# Exploring a minibinder for a Flavobacteriales protein-tyrosine-phosphatase

The target is a protein-tyrosine-phosphatase from Flavobacteriales.

Target sequence: MKRILVVCLGNICRSPIGEGLLKYHATKNDLQIHVESAGTSGWHQGEKADPRSIEVMRGHGHNITNQRSRVLVASDLHTFDYILVMDSQNLIDVNGIGAGTARVERFVNGQDVPDPYHGGAAGFEQVYSMIDDAARKWVKTWSKT

Starting binder: MLGDLSNEEVIRIYRTLFREWWAAVDATGSWESPEAQRAHRAIFPYLDELIRRYLAEKRAAAQ

This is the structural model for those sequences.
Amino acid sequence: MKRILVVCLGNICRSPIGEGLLKYHATKNDLQIHVESAGTSGWHQGEKADPRSIEVMRGHGHNITNQRSRVLVASDLHTFDYILVMDSQNLIDVNGIGAGTARVERFVNGQDVPDPYHGGAAGFEQVYSMIDDAARKWVKTWSKT
Amino acid sequence: MLGDLSNEEVIRIYRTLFREWWAAVDATGSWESPEAQRAHRAIFPYLDELIRRYLAEKRAAAQ
């Protein structure tokens, strides 16, 4: 069973969507995975996801209201098989923690997922769409191995 | 000035404003309500400062 950690800066806007969509697509494809999410900062430790992330997920039929933010810790680099980050800065920050056994890659191949914090509904729909597409691809890849 | 506050003070204020943002969304039922929008915008200077300090710290650590 693969263990997946989804990472962004604050663990309130982007990585909660990634966690929810990986879980959804894995279940839909009868794939057993363990998924968590975390932030490279601890500013939101213990807080709910952003209301806009909860709303965009709800609008697409998903419930992430029970998620709580946490900071990424060094042991995560050894306990997860994949650490999937939202942008290039996240990638730098995770690699800067030190060596581990996890594969550290961007969630969306070849692209940064933009931070939607200052945006409105359209920005969150764009982020949702990018993450949903990538989550489908990850689950397909893991279903073949 | 905001730039004179310690990291701990900026984080504390930011978290208070984030919780007020959530409270406004809960009270009005919509993050798009005028009350929720005002609470959200109040966060911007503090979040922007935290991000600026975070990136500066990461660049310094990489030297």
């Amino acid at each position: 069973m693969k263990r997946i950690l989804v990472v962004c800066l604050g663990n309130i806007c982007r990585s909660p969507i990634g966690e929810g969509l990986l879980k959804y697509h894995a279940t839909k494809n009868d794939l057993q995975i363990h998924v968590e999410s975390a932030g490279t900062s601890g500013w939101h430790q213990g807080e709910k996801a952003d209301p806009r992330s909860i709303e965009v997920m709800r609008g697409h039929g998903h419930n992430i209201t029970n998620q709580r933010s946490r900071v990424l810790v060094a042991s995560d680099l050894h306990t997860f098989d994949y650490i999937l980050v939202m942008d290039s800065q996240n990638l730098i920050d995770v690699n800067g923690i030190g060596a581990g056994t996890a594969r550290v890659e961007r969630f969306v191949n070849g692209q940064d997922v933009p931070d939607p914090y200052h945006g409105g509904a359209a920005g969150f729909e764009q982020v949702y769409s990018m993450i949903d597409d990538a989550a489908r691809k990850w689950v397909k890849t893991w279903s073949k191995t | 000035m905001l730039g004179d506050l310690s990291n701990e003070e900026v984080i504390r204020i930011y978290r208070t404003l984030f919780r007020e943002w959530w409270a406004a969304v809960d009270a009005t039922g919509s993050w798009e309500s005028p009350e929720a929008q005002r609470a959200h915008r109040a966060i911007f200077p503090y979040l922007d400062e935290l991000i600026r300090r975070y990136l500066a710290e990461k660049r310094a650590a990489a030297q």

Every structure and binding effect described here is predicted by computation, not measured.

## F18Y and W21R

In the binder's first helix, Phe18 rests against target Ile12, His44 and Glu47, and Trp21 against target Pro51 and Arg52. What happens with F18Y and W21R?

Predicted binding is about the same, so the starting design stays. Tyr18 adds hydrogen bonds to the target backbone at Lys48, Ala49 and Asp50. Arg21 forms a salt bridge with target Asp50 but sits near the target's positive Arg52, so gains and costs may cancel.

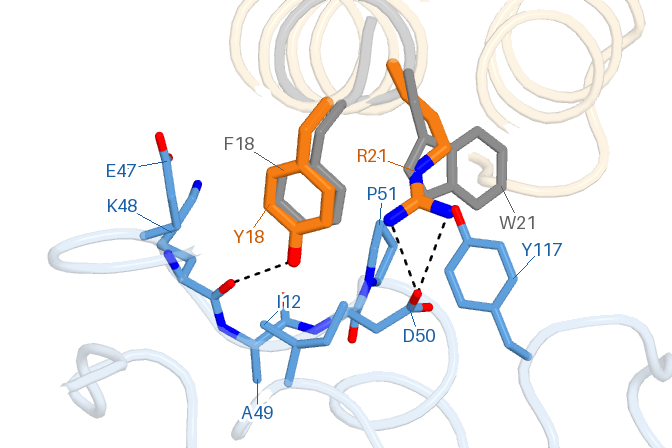
F18Y and W21R beside target Glu47 through Pro51, with old side chains gray, new ones orange and target residues blue. Throughout, dashed lines are the polar contacts of just the one model drawn; some don't hold up in repeat predictions, and the text doesn't count them.

## Y14N and W21R

Binder Tyr14, also in the first helix, lies against target His44 and hydrogen-bonds to it. What if Y14N accompanies W21R instead?

Predicted affinity decreases, and neither mutation is kept. Asn14 only grazes target His44, while Arg21 again meets a like charge, perhaps with nothing to compensate this time.

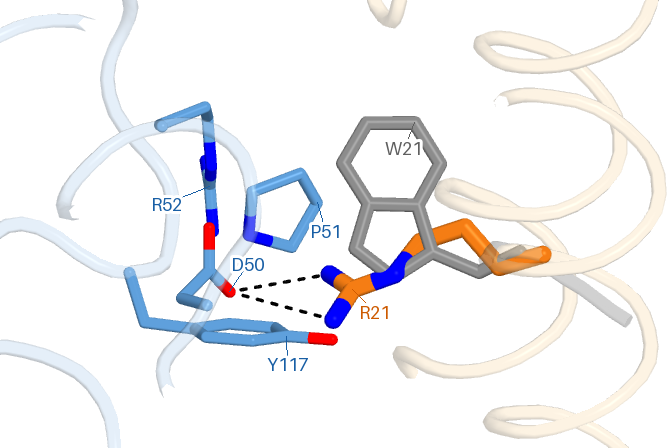
W21R beside target Asp50, Pro51 and Arg52.

## Y14N, W21R and H40F

His40, in the binder's second helix, touches target Arg52 and Tyr117, hydrogen-bonding to the former and to the latter's backbone. How does H40F combine with Y14N and W21R?

The variant is strongly disfavored by the calculation and dropped. It has no reliable placement on the target, so contacts cannot explain the loss.

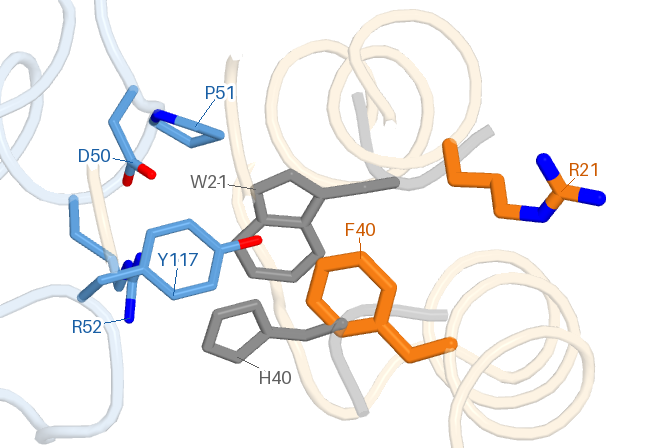
H40F and W21R laid onto the earlier design's pose, near target Arg52 and Tyr117.

## Y14N and F18Y

Binder Tyr14 and Phe18 both touch target His44. What do Y14N and F18Y do together?

Predicted binding is stronger, making this the best design so far. Asn14 hydrogen-bonds to target His44, and Tyr18 keeps the ring's contacts while its hydroxyl reaches the target backbone from Lys48 to Asp50. Satisfying that loop's polar groups is a plausible benefit, though neither mutation is tested alone.

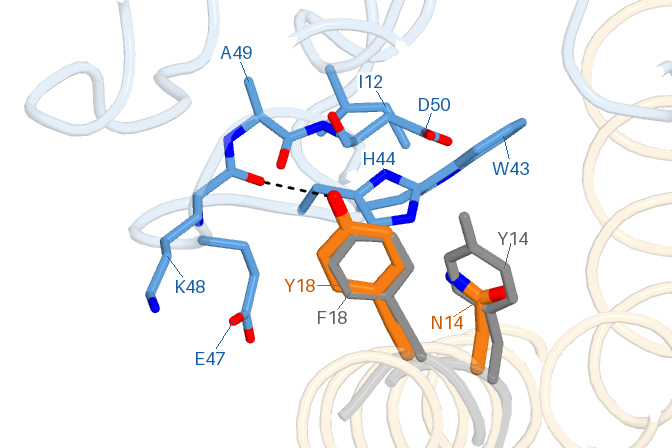
F18Y and Y14N beside target His44, Lys48, Ala49 and Asp50.

## N14Q and Y18N

Binder Asn14 now bonds to target His44, and Tyr18 to the target's loop backbone. How do N14Q and Y18N fare?

Predicted affinity hardly changes, and the pair is not adopted. Gln14 makes only faint contact, while Asn18 trades the ring's interactions for a hydrogen bond to target Glu47. The contacts do not explain why these losses cost so little.

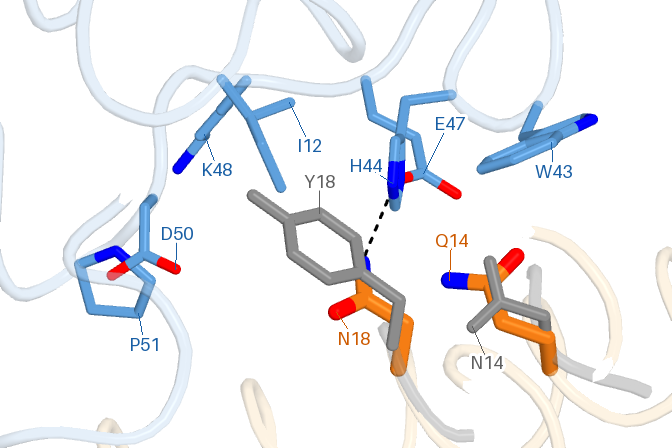
Y18N and N14Q near target Trp43, His44 and Glu47.

## V25I and H40I

Val25, in the binder's first helix, touches target Pro51, while His40 links target Arg52 and Tyr117. What follows from V25I and H40I?

Predicted binding is much weaker, so both are discarded. Ile25 still meets target Pro51, but Ile40 scarcely reaches the histidine's partners. A branched side chain may fit poorly at 40, or extra bulk at 25 may shift the binder.

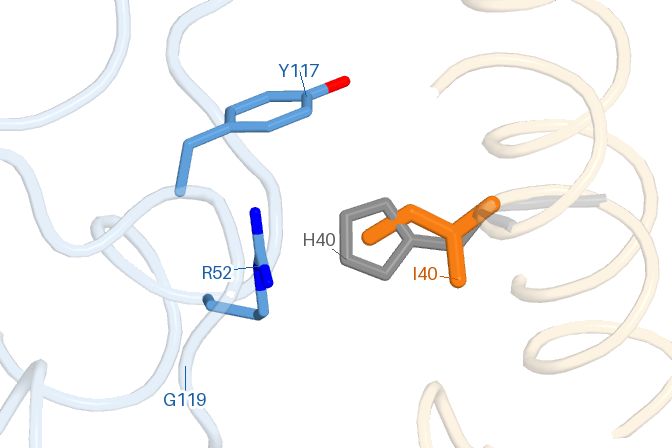
H40I beside target Arg52 and Tyr117.

## N14S, W21F and F44Q

Binder Asn14 bonds to target His44, Trp21 now spans target Asp50, Pro51, Arg52 and Tyr117, and second-helix Phe44 meets target Tyr117 and His118. What do N14S, W21F and F44Q bring?

They are predicted to be very harmful and are not kept. Ser14 loses steady contact, Phe21 retains only target Pro51, and Gln44 only target His118. Binder Tyr18 also loses its backbone bonds, suggesting that the smaller side chains loosen the surrounding fit.

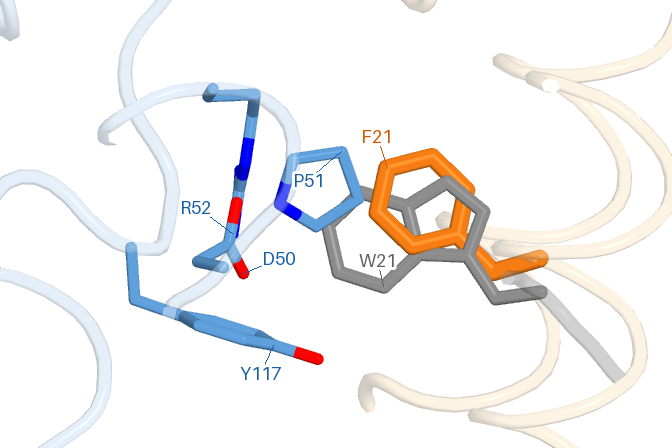
W21F beside target Asp50, Pro51, Arg52 and Tyr117.

## L50F and L55A

Along the binder's second helix, Leu50 touches target Trp43, and Leu55 touches target Gln89. How does the design respond to L50F and L55A?

Predicted affinity decreases sharply, and both leucines stay. Phe50 touches target Ser41 as well as Trp43, Ala55 makes no lasting contact, and binder Arg15 loses its salt bridge to target Glu47. The larger ring may disturb the arrangement around target Trp43.

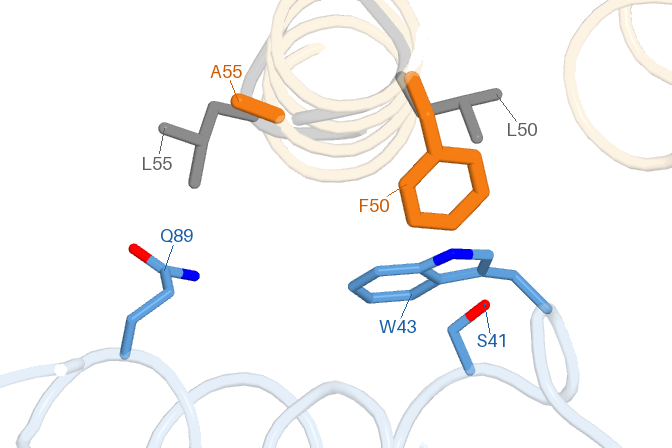
L50F and L55A with target Ser41, Trp43 and Gln89.

## H40Q and L55A

What if L55A, at the contact with target Gln89, comes with H40Q, at the contact with target Arg52 and Tyr117?

The pair is predicted to be harmless, though it is not carried forward. Gln40 only brushes the histidine's partners, and Ala55 again loses contact. Binder Leu55 therefore seems dispensable, which points toward L50F in the previous variant. Lost His40 hydrogen bonds alone also seem insufficient to explain the isoleucine variant.

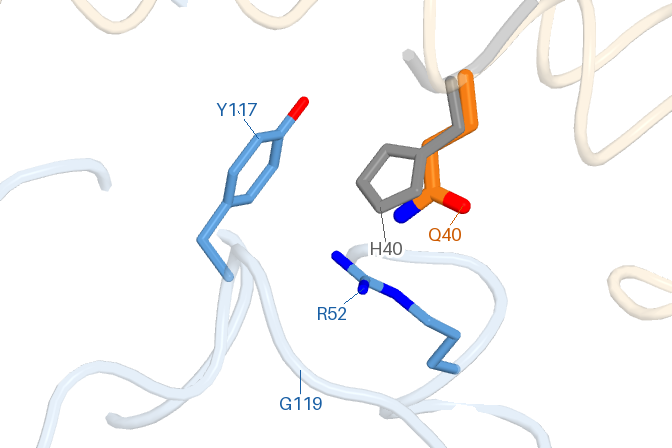
H40Q beside target Arg52 and Tyr117.

## N14K, W21R and R53Q

Binder Asn14 bonds to target His44, Trp21 covers the patch around target Pro51, and second-helix Arg53 has no regular partner. What is the effect of N14K, W21R and R53Q?

They are predicted to weaken binding greatly and are set aside. Lys14 bonds to target His44 and the Trp43 backbone, and Gln53 remains unengaged. Arg21 keeps only target Pro51, and binder Tyr18 loses its backbone bonds, so the damage may center on these neighbors.

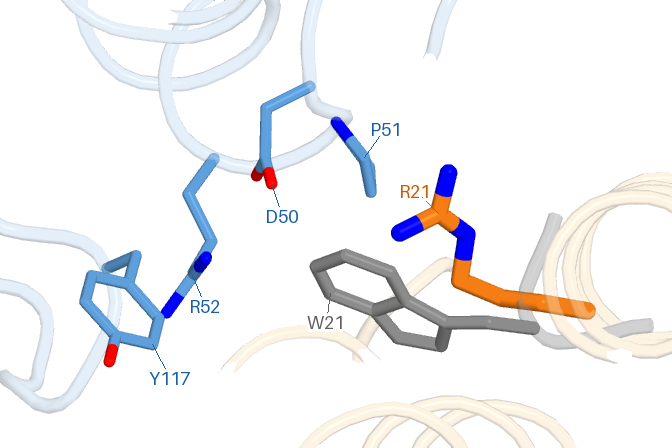
W21R near target Asp50, Pro51 and Arg52.

## N14L, W22A and W31N

Trp22, in the binder's first helix, lies against target Lys48, Pro51 and Ile54 and bonds to the target's Ala49 backbone. Trp31, in the binder's loop, covers target Arg52, Glu55, Gly120 and Ala121. What if W22A and W31N join N14L, opposite target His44?

Predicted binding is far weaker, and the variant is dropped. No dependable bound arrangement emerges. Losing large aromatic surfaces is a plausible cause, but the mutations cannot be separated.

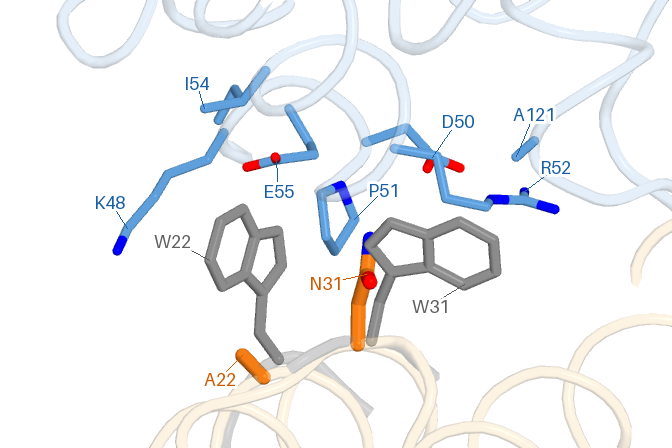
W31N and W22A laid onto the earlier design's pose, near target Lys48, Pro51, Arg52 and Glu55.

## W21F and W31L

Binder Trp21 and Trp31 both lean on target Arg52. What comes of the smaller hydrophobic side chains in W21F and W31L?

The calculation disfavors them, so the tryptophans remain. Phe21 holds target Pro51 and Arg52 but loses Asp50 and Tyr117. Leu31 touches target Pro51, Arg52 and Glu55 but loses Gly120 and Ala121. Tryptophan's breadth probably matters at one or both positions.

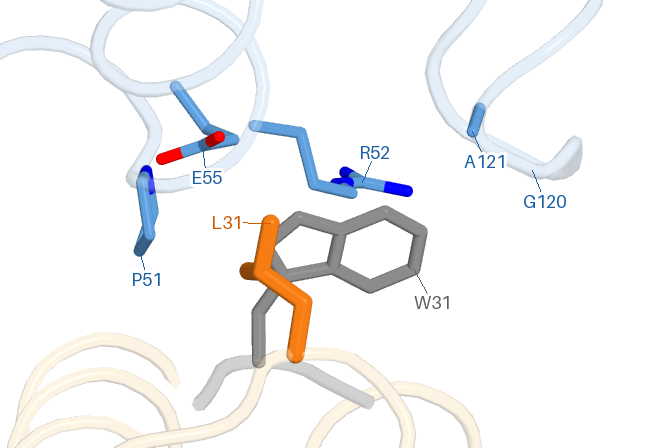
W31L with target Arg52, Glu55, Gly120 and Ala121.

## R15S, W21H and L50Y

Arg15, in the binder's first helix, bonds to the target backbone at Trp43 and Gln45 and pairs with target Glu47. Binder Trp21 covers the target's Pro51 patch, and Leu50 meets target Trp43. Where do R15S, W21H and L50Y lead?

Predicted affinity decreases greatly, and none is kept. The binder's placement is too uncertain to read contacts. Serine lacks arginine's reach and charge, but either accompanying mutation could also be responsible.

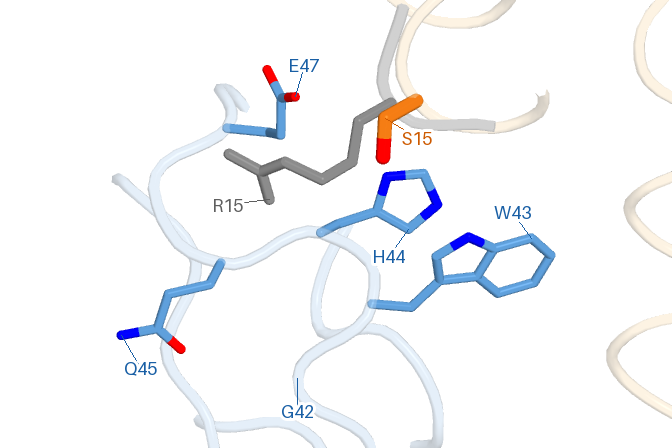
R15S near target Trp43, Gln45 and Glu47.

## Y18N and W31M

Binder Tyr18 bonds to the target backbone around Ala49, while Trp31 stretches from target Arg52 to Ala121. How do Y18N and W31M compare?

Predicted binding is weaker, and both rings stay. Asn18 makes only glancing contacts, and Met31 misses target Gly120 and Ala121, as leucine does. Since Y18N is tolerated alongside N14Q, losing Trp31 is the likelier cause.

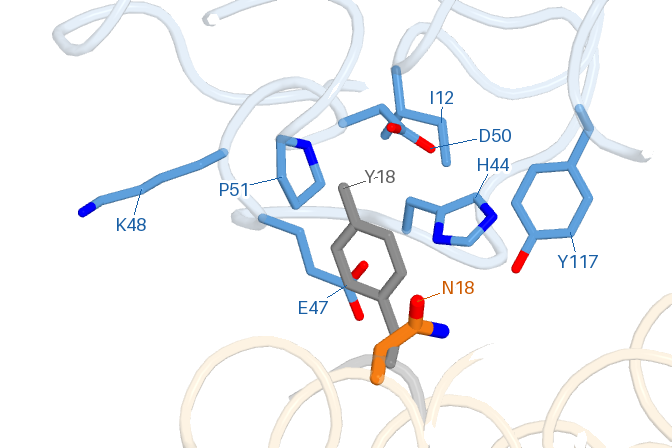
Y18N near target His44, Glu47 and Tyr117.

## I11V, T16R and L47H

In the binder's first helix, Ile11 touches target Trp43 and Thr16 has no steady partner. In the second, Leu47 meets target Trp43 and Tyr117. What do I11V, T16R and L47H do?

They are predicted to strengthen binding, and all join Y14N and F18Y in the best design so far. Val11 still touches target Trp43, Arg16 stays unengaged, and His47 keeps only target Tyr117. With no new partners, the contacts leave this gain unexplained.

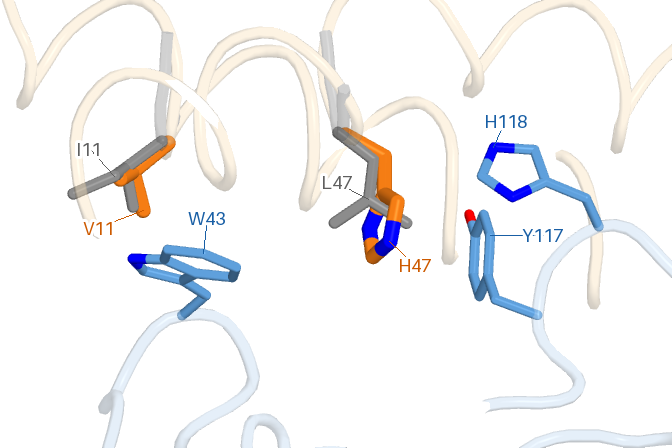
L47H and I11V with target Trp43, Tyr117 and His118.

## W21R and H40F

In the updated binder, Trp21 covers target Asp50, Pro51 and Arg52, and His40 bonds to target Arg52 and Tyr117. How do W21R and H40F behave here?

They are predicted to be harmful and are left out. Phe40 rests against the histidine's partners without hydrogen bonds. Arg21 pairs with target Asp50, but repulsion from target Arg52 and the missing ring may outweigh that attraction.

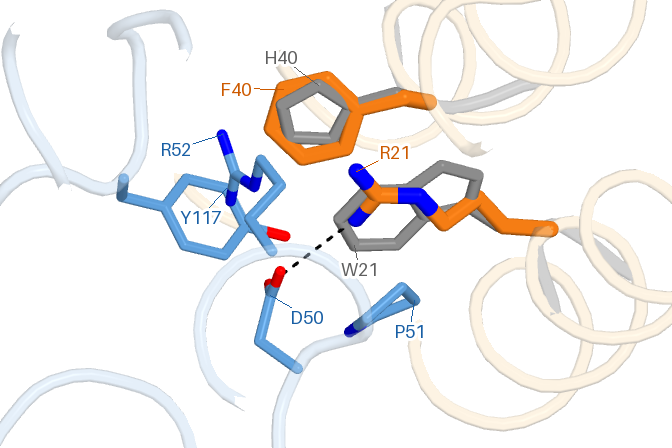
W21R and H40F beside target Asp50, Arg52 and Tyr117.

## Y18R and E32R

Binder Tyr18 lies against target Ile12, His44 and Glu47, while Glu32 in the binder's loop has no lasting contact. What does the added positive charge of Y18R and E32R do?

Predicted affinity decreases, so neither is adopted. Arg18 forms a salt bridge with target Glu47, and Arg32 with target Glu55. However, the tyrosine's backbone bonds vanish and binder Arg19 loses its own bridge to Glu47, so the new pairings may not repay what they displace.

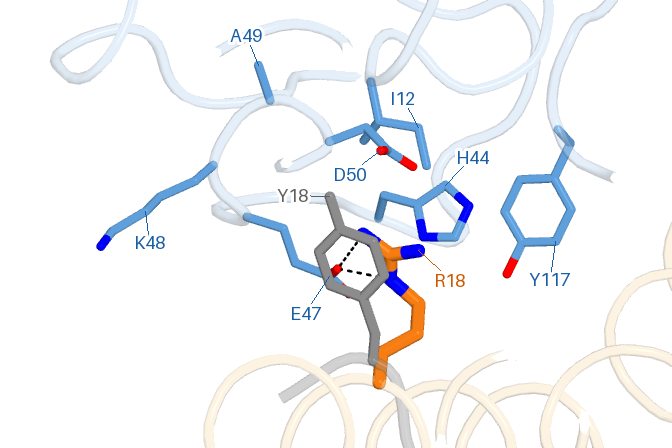
Y18R beside target Ile12, His44 and Glu47.

## H40F and I51V

Binder His40 bonds to target Arg52 and Tyr117, and Ile51, farther along the second helix, touches target Leu9 and Trp43. What results from H40F and I51V?

Predicted binding is essentially unchanged, and the best design so far stands. Phe40 lies against both former partners, and Val51 keeps only target Trp43. Ring contact may suffice at 40, which suggests that W21R drives the loss when paired with H40F.

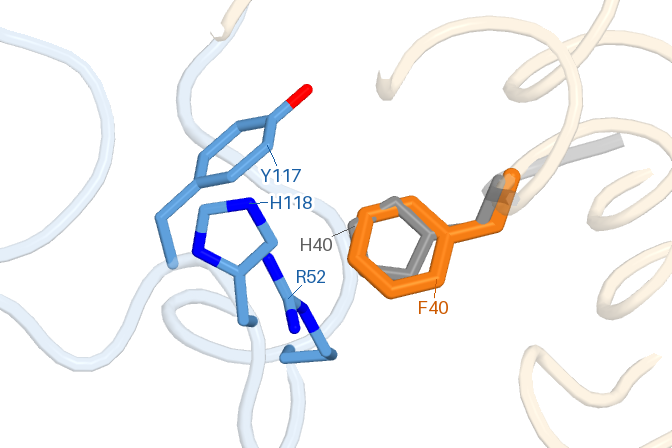
H40F beside target Arg52, Tyr117 and His118.

## The design with I11V, Y14N, T16R, F18Y and L47H

The overall best design carries these five mutations, and its predicted binding is far stronger than the starting binder's, with a confidently modelled interface.

Final binder: MLGDLSNEEVVRINRRLYREWWAAVDATGSWESPEAQRAHRAIFPYHDELIRRYLAEKRAAAQ

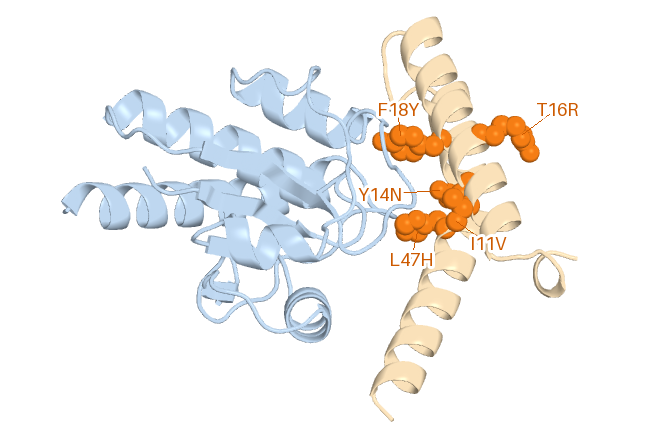
The final complex, with the target pale blue, the binder pale orange and the mutated side chains as orange spheres.

## What this target wants from a binder

The predictions favor broad aromatic side chains around target Pro51 and Arg52, supplied by binder Trp21, Trp31 and, on thinner evidence, Trp22. They also favor tyrosine at binder position 18, where it combines ring contact with bonds to the target's loop backbone, although asparagine is tolerated in one setting.

In the favored design, binder Arg15 and Arg19 offer positive charge to target Glu47. Aliphatic Val11, Leu50 and Ile51 surround target Trp43, and the rings of binder His40, Phe44 and His47 meet target Tyr117. Binder Asp48 and Tyr54 add hydrogen bonds, but their importance is untested. Binder positions 14, 40, 51 and 55 appear to allow some substitution.

The calculation tends to disfavor variants that shrink the tryptophans, place arginine at binder position 18 or 21, put a ring at 50, or combine isoleucines at 25 and 40. Because the mutations come in groups, these lessons remain inferences. Overall, the predictions favor preserving the aromatic fit over trading it for new salt bridges.